Engineer: The target is a DUF433 domain-containing protein from Myxococcia. Its site spans helices and loops, mixing arginines, acidic residues and hydrophobic side chains.

Target: MSGLPPVRVMHPHIELKAEDGAPFVRGTRIAVRRLYAWHKGGTSVETLLRRYPTLGPARLFDALAFAYDNLDLVEADLARERSLLAETDPDRPPAPMKQAKLPF

Starting antibody Fv: VH: QVQLVQSGAEVKKPGSSVKVSCKASGGSGFGPGVVVSWVRQAPGQGLEWMGGILPSKGTTNYAQKFQGRVTITADESTSTAYMELSSLRSEDTAVYYCARQYVQVQVPVWGQGTTVTVSS VL: DIQMTQSPSSVSTSVGDRVTITCRASQDIYDFLAWYQQKPGKAPKLLIYDADNLRSGVPSRFSGSGSGTDFTLTISTLQPEDFATYYCQQLESSPTTFGGGTKVDIK

The predicted pose of the binder on its target:
Amino acid sequence: MSGLPPVRVMHPHIELKAEDGAPFVRGTRIAVRRLYAWHKGGTSVETLLRRYPTLGPARLFDALAFAYDNLDLVEADLARERSLLAETDPDRPPAPMKQAKLPF
Amino acid sequence: QVQLVQSGAEVKKPGSSVKVSCKASGGSGFGPGVVVSWVRQAPGQGLEWMGGILPSKGTTNYAQKFQGRVTITADESTSTAYMELSSLRSEDTAVYYCARQYVQVQVPVWGQGTTVTVSS
Amino acid sequence: DIQMTQSPSSVSTSVGDRVTITCRASQDIYDFLAWYQQKPGKAPKLLIYDADNLRSGVPSRFSGSGSGTDFTLTISTLQPEDFATYYCQQLESSPTTFGGGTKVDIK
């Protein structure tokens, strides 16, 4: 199994991927953990919509709402990604890459 | 730190098959969430993705160009992935690379490459 | 399949020059794009992942930008070790296709 906490509240635009149990925007490779990390780090919704122009506000807001409805799951998934990145790219800073650019 | 070591160079005749191995060492091997991909490069040409496998699930995906000729397998217990290409032609002369990454992280580690030469 | 159109196919340049390489995807790949450097006889080396994330150990003179369909790799001040061939790869969907490559040669 994925080792992630269970989903508390399911959302219509979100699916869990079989490969790793992680929540993603349905039918895409855009992980909820990524959108959550950006937003938590101060990135505006407007900036996220520009980075992902075909995502649209409905799916973006649903992903963020999913994260706040399922914080234990999304935080665990984000922590797992950070741990695996540190194993693969050990000198990389732990923050999301756009977060370093974003308090502007 | 994971390293990928591939099997040695091969010379093959047209119509035959080749099976290249890719062994992971020095890491978590092919545990959950690991994908192994195969990429080839003909002399003087660019990089071409052939297919990949998620060893923990046995799930494979192949480029349409190679569908029916390529078979990708993996043995988790030995941390070894295999790519077999059948009905070889001279156009299959290339260096074949394996690459390993986690599905969560887009930072692959590459094998050293295996030269396959197809000639009469 | 998503086609990646990389340009230029080659560039002749001098140490210290700024080099710009572009890739265009045939459809939206969001930011799922990697840049590689390859020297003869060697496996590709990852420089940048997710369009603009510099791999650790890669010099800061390398940078990536773009999202959607248009992406750029920039070498701000070319060094002697940067003469190589560069490839983009989209990772949005299988097959995860590569650009045709850009050979950066000494002028």

Analyst: Every structure and outcome here is computed rather than measured. Numbering runs sequentially along each chain; binder residues carry VH or VL, and unprefixed residues are the target's. At the start, the third VH loop lies against E19, D20 and the helix around L84, while VL aspartates pair with R34 and R51.

Engineer: Is VH G33M + VL L91Q + VL E92G + VL S94L beneficial, detrimental or neutral?

Analyst: Beneficial, as predicted, and it becomes the working design. VH G33 only grazes E19, whereas methionine reaches D20 and R80. VL Q91 keeps the backbone hydrogen bond to R29, and the other changes add no contact. The new packing may explain the gain, but no change is isolated.

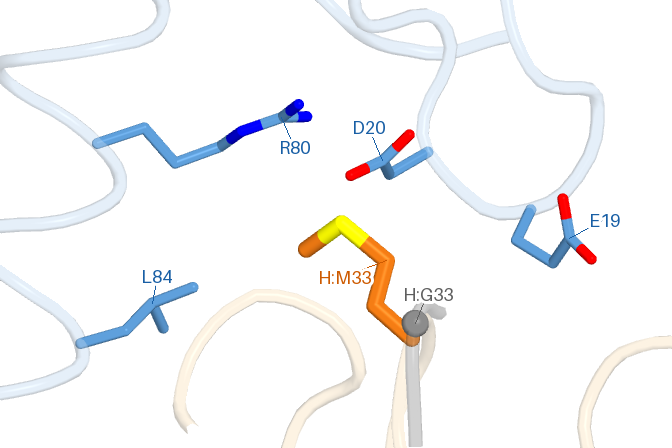
VH G33M near E19, D20 and R80, with the old side chain gray, the new one orange and target residues blue. Each close-up shows one of several predicted models, with close polar atoms joined by dashes; the text follows the consensus of the predictions, so the two can differ.

Engineer: Which binds more tightly, VL D31Y or the working design?

Analyst: The working design is predicted to. The aspartate forms salt bridges with R34 and R51 and a hydrogen bond to Y52. Tyrosine merely rests against R34 and Y52, and VL D50 and VL D52 lose their bonds to R51. This basic patch seems to need the negative charge.

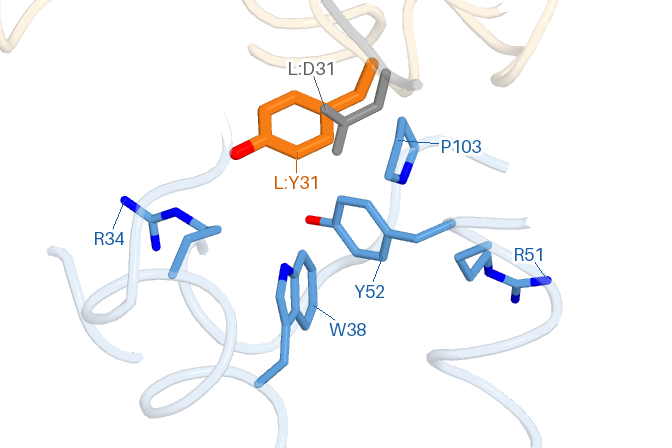
VL D31Y with target R34, R51 and Y52.

Engineer: Can VH Q106R be regarded as beneficial?

Analyst: Yes, predicted binding improves, and the change is kept. Glutamine skims R29, while arginine sits near R34, where like charges should repel. VH V103 also loses contact with E19, and VL Y30 its hydrogen bond to T54. The contacts don't explain this gain.

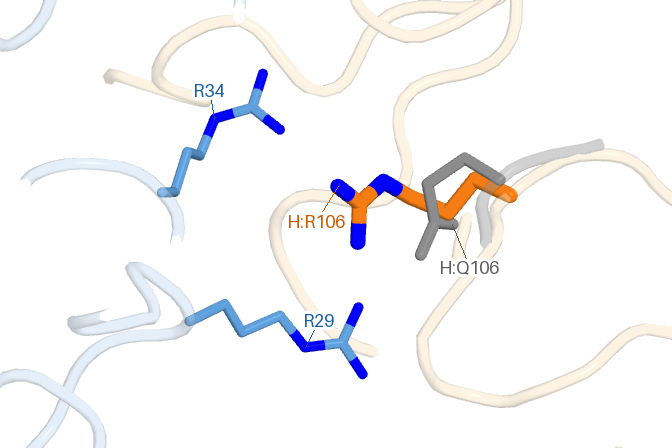
VH Q106R with target R29 and R34.

Engineer: How would you label VH V105I + VL D52E?

Analyst: Neutral in the predictions, so neither is kept. Isoleucine retains valine's packing against L84, L85 and T88 and adds E81. Glutamate preserves the R51 salt bridge but drops a backbone hydrogen bond to K98. Both conserve the original chemistry, probably why little changes.

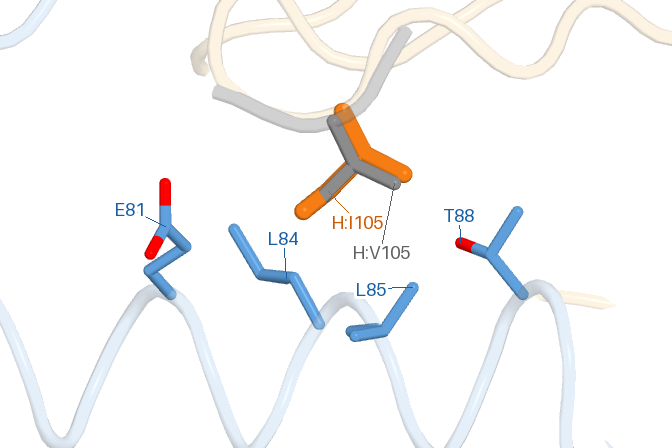
VH V105I with target E81, L84, L85 and T88.

Engineer: How does VH M33S + VL N53S + VL G92F + VL L94S compare with the working design?

Analyst: Its predicted binding is far weaker. VH S33 gives up methionine's packing on D20 and R80. VL S53 still hydrogen-bonds to R92, VL F92 settles against R29, and VL S94 has no lasting contact. Losing methionine is a plausible cause, though the other changes may contribute.

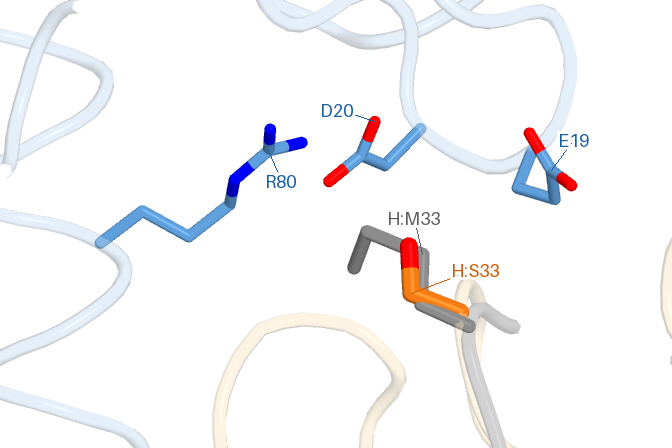
VH M33S with target E19, D20 and R80.

Engineer: Does VL Y30R + VL D31W help engage the target?

Analyst: No, it is predicted to be strongly detrimental. The changes remove tyrosine's packing on I30 and Y52 and aspartate's salt bridges. No reliable pose emerges, so new contacts are unknown, but adding positive charge and bulk beside target arginines is likely unfavorable.

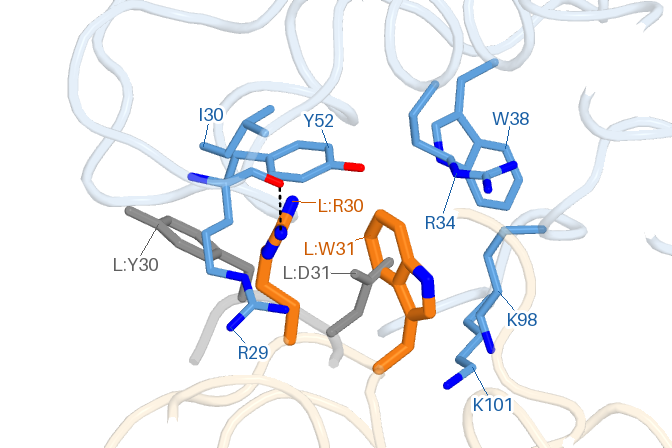
VL Y30R + VL D31W with target R29, I30, R34 and Y52.

Engineer: Which label fits VL G92R + VL L94I?

Analyst: Detrimental, by prediction. Both old residues only brush R29. Arginine gains a backbone hydrogen bond to it, while isoleucine makes no stable contact. Meanwhile VL D31 loses its packing and hydrogen bond with Y52, which may outweigh the new bond.

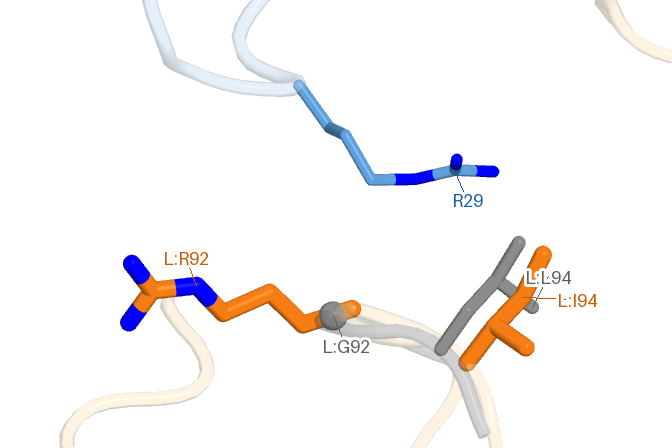
VL G92R + VL L94I with target R29.

Engineer: Which holds the target better, VH R106Y or the working design?

Analyst: The working design, by a wide computed margin. Tyrosine removes the like-charge pairing with R34 and lies against R29, and VL Y30 regains its T54 hydrogen bond. That all looks favorable, so the preference for arginine remains unexplained.

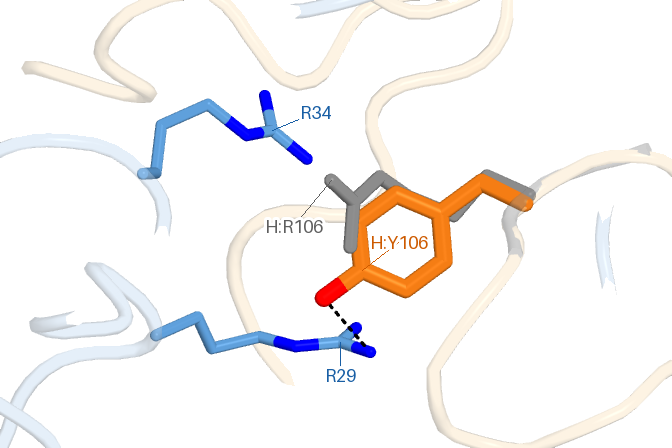
VH R106Y with target R29 and R34.

Engineer: Can VH G27R + VL D31Q count as beneficial?

Analyst: No, modelled binding is far worse. VH G27 hardly meets E87, and arginine finds no steady partner. VL Q31 still touches Y52 but forms no salt bridges, and VL D50 loses its own to R34. Like the tyrosine mutant at VL 31, this suggests that charge matters there.

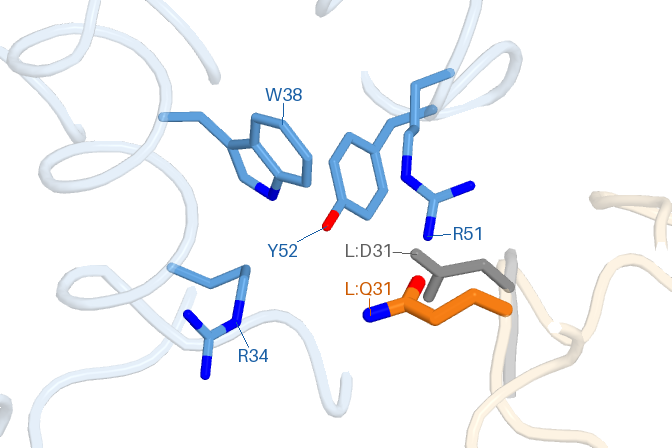
VL D31Q with target R34, R51 and Y52.

Engineer: Is VH Q104R beneficial, detrimental or neutral?

Analyst: It is predicted to be detrimental. Glutamine lies against R33 and L84. Arginine instead contacts K17, D20 and F24 and forms salt bridges with E19 and D20, while VH M33 loses R80 and VH V103 loses D20. The new charge pairs apparently don't repay the disrupted packing.

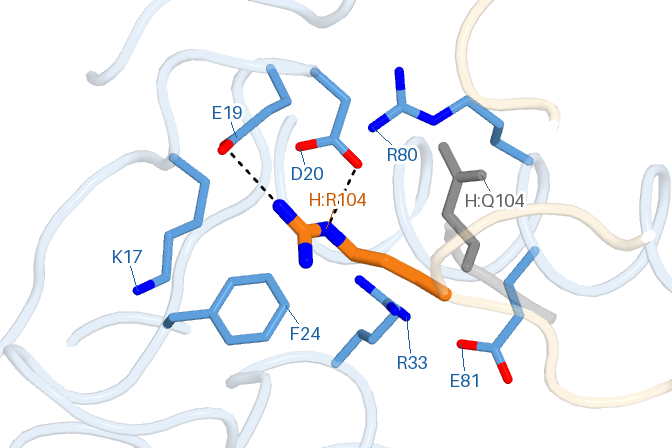
VH Q104R with target K17, E19, D20, F24 and R33.

Engineer: Compare VH M33D + VH V35E + VL F32E + VL G92D with the working design. Which binds more tightly?

Analyst: The working design is expected to. VH D33 trades methionine's packing for a salt bridge with R80, and VH 35 stays out of steady contact. VL E32 loses the ring's packing on R29 and R34. VL D92 now touches R29, but VL Q91 loses its bond there. Acids may be poor substitutes for these packing residues, even beside arginines.

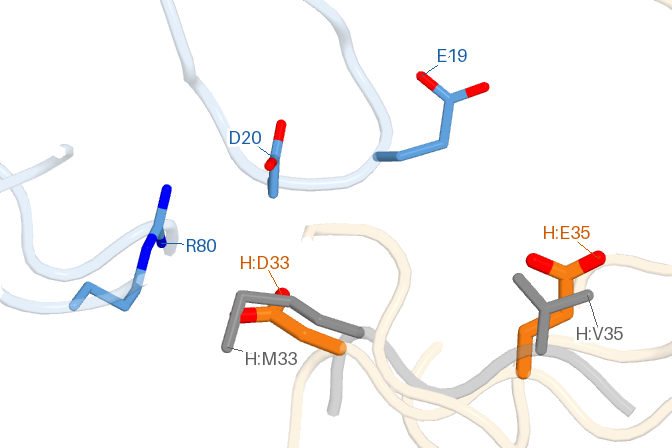
VH M33D + VH V35E with target E19, D20 and R80.

Engineer: Is VH L54F an improvement?

Analyst: No, it is inconsequential in the predictions, so leucine stays. Either side chain rests against E19, and the larger ring finds no additional partner.

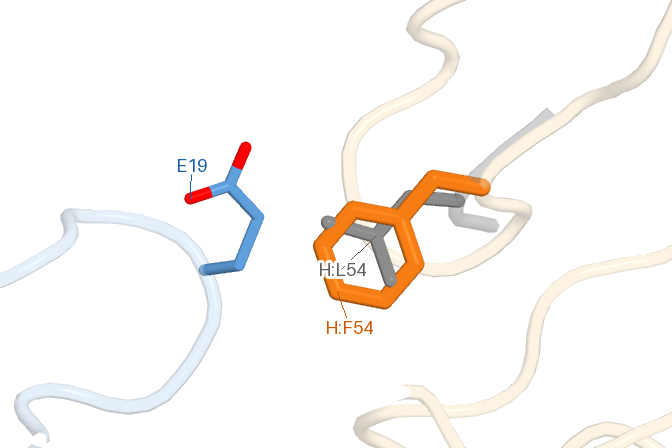
VH L54F with target E19.

Engineer: What is the verdict on VH G27L + VH K57R + VH V105F + VL S56T?

Analyst: Strongly detrimental, as modelled, with no trustworthy pose to inspect. VH G27 and VH K57 have only marginal contacts, but VH V105 fits against L84, L85 and T88, and VL S56 hydrogen-bonds to D89. Extra bulk could disturb either close fit, though the cause can't be assigned.

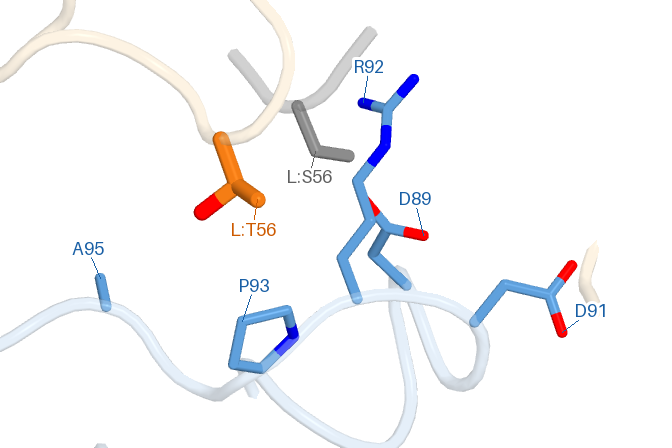
VL S56T with target D89, D91 and R92.

Engineer: Which is tighter, VH R106S + VL D28L + VL F32D + VL N53F or the working design?

Analyst: The predictions strongly favor the working design. VH S106 has no steady contact, and VL L28 loses aspartate's hydrogen bond to T54. VL D32 swaps ring packing for an R29 salt bridge, while VL F53 swaps an R92 hydrogen bond for packing on R92 and K98. The pose shifts and VL D31 loses its bridge to R34, so the damage may be distributed.

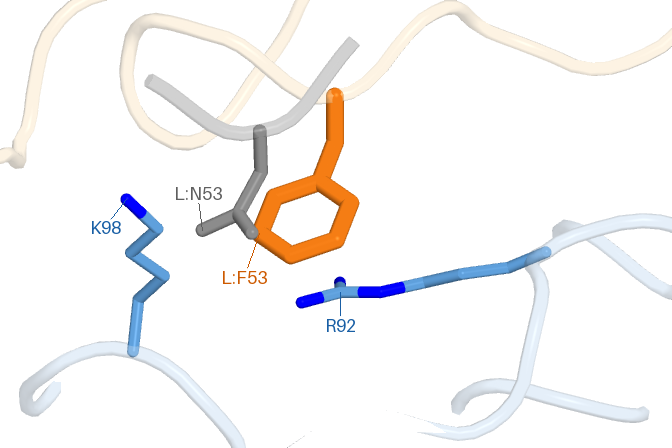
VL N53F with target R92 and K98.

Engineer: Does VL Y30T + VL G92R benefit binding?

Analyst: No, predicted binding falls sharply. Threonine still touches I30 and Y52, and arginine, like glycine, only grazes R29. VL D31 again loses its hold on Y52. Both mutants carrying VL G92R share that loss, which casts suspicion on the arginine without isolating it.

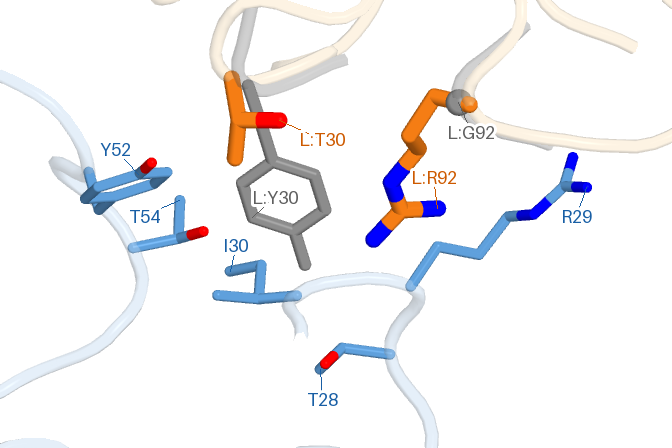
VL Y30T + VL G92R with target R29, I30 and Y52.

Engineer: How would you classify VL D28Q + VL A51P + VL R55Y + VL S56D?

Analyst: As strongly detrimental in the predictions, with a pose too uncertain to read. In the working design, VL D28 bonds to T54, VL A51 skims R51, and VL R55 and VL S56 hold D89. Removing a positive charge and adding a negative one beside D89 and D91 probably hurts, and proline may distort the loop.

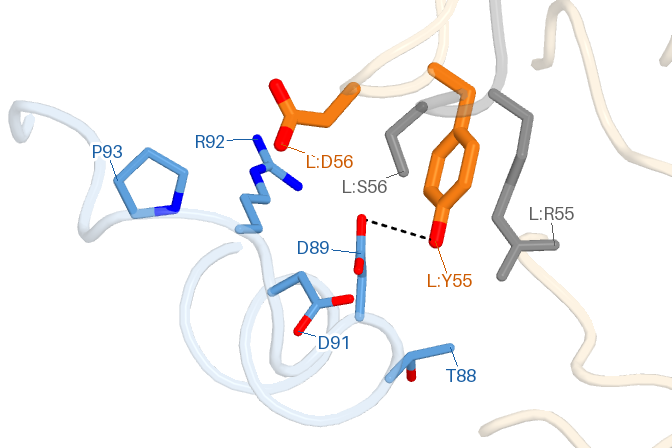
VL R55Y + VL S56D with target D89, D91 and R92.

Engineer: How does VH G27R + VL Y30S + VL Q91H + VL G92D fare against the working design?

Analyst: It is expected to bind far less tightly. VH R27 again finds no partner, and VL S30 keeps Y52 but loses I30. VL H91 retains a backbone bond to R29, and VL D92 adds another. Elsewhere, VH M33 loses R80 and VH Q104 loses R33, so thinner packing across both chains may be responsible.

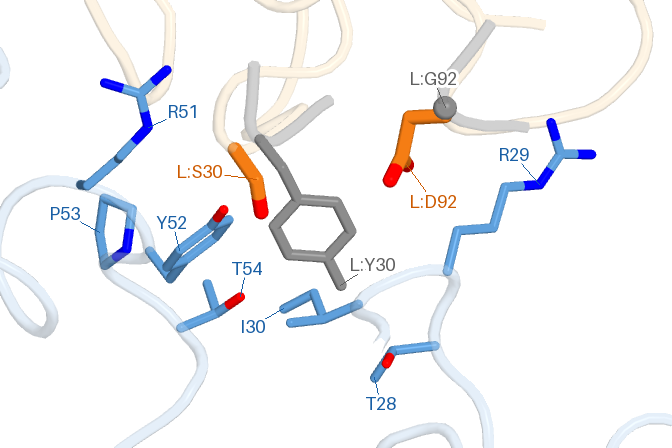
VL Y30S + VL G92D with target R29, I30 and Y52.

Engineer: Can VL L54M + VL L94S be regarded as beneficial?

Analyst: Yes, predicted binding improves, and both are kept. VL M54 only brushes R92, losing a backbone hydrogen bond, and VL 94 remains marginal at R29. However, VL Y30 gains packing against T28 and R29. The benefit may be indirect, and neither change can be credited alone.

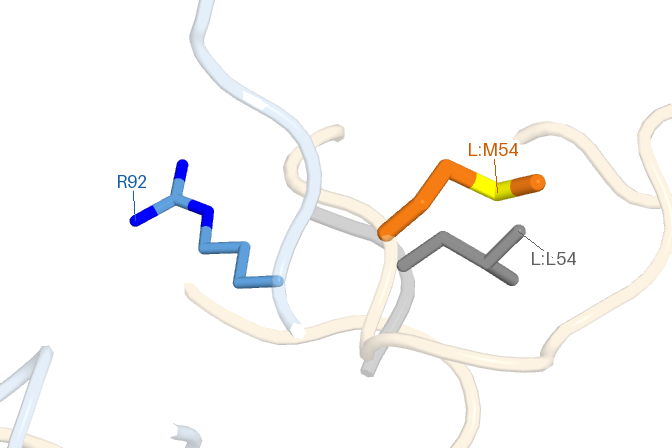
VL L54M with target R92.

Engineer: Which design is best overall?

Analyst: That last mutant, predicted to bind far better than the start, with a confidently modelled interface. It carries VH G33M + VH Q106R + VL L54M + VL L91Q + VL E92G, with VL 94 back to serine.

Final design: VH: QVQLVQSGAEVKKPGSSVKVSCKASGGSGFGPMVVVSWVRQAPGQGLEWMGGILPSKGTTNYAQKFQGRVTITADESTSTAYMELSSLRSEDTAVYYCARQYVQVRVPVWGQGTTVTVSS VL: DIQMTQSPSSVSTSVGDRVTITCRASQDIYDFLAWYQQKPGKAPKLLIYDADNMRSGVPSRFSGSGSGTDFTLTISTLQPEDFATYYCQQQGSSPTTFGGGTKVDIK

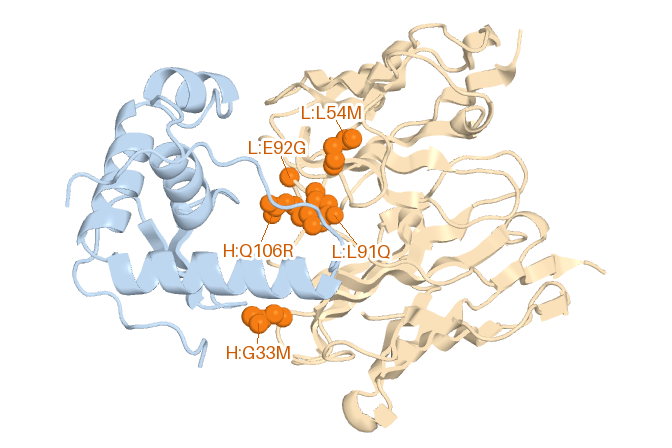
The final complex, with the target pale blue, the binder pale orange and side chains that differ from the start as orange spheres.

Engineer: What does this target want from a binder?

Analyst: The predictions favor acids facing R34 and R51, especially VL D31, supported by VL D50 and VL D52. They favor aromatic VL Y30 and VL F32 around R29, with basic VL R55 and small, polar VL S56 at D89, though that evidence comes from combined changes.

In VH, they favor methionine at 33 against D20 and R80, glutamine at 104 against R33 and L84, and, for unclear reasons, arginine at 106. VH Y102, VH V105 and VH V107 supply hydrophobic packing along the helix from L84 to T88.

They argue against neutralizing VL D31, placing an acid beside D89, and probably enlarging VL G92. They also discourage trading established packing for a new salt bridge, since every mutant seen making that trade is predicted to bind worse.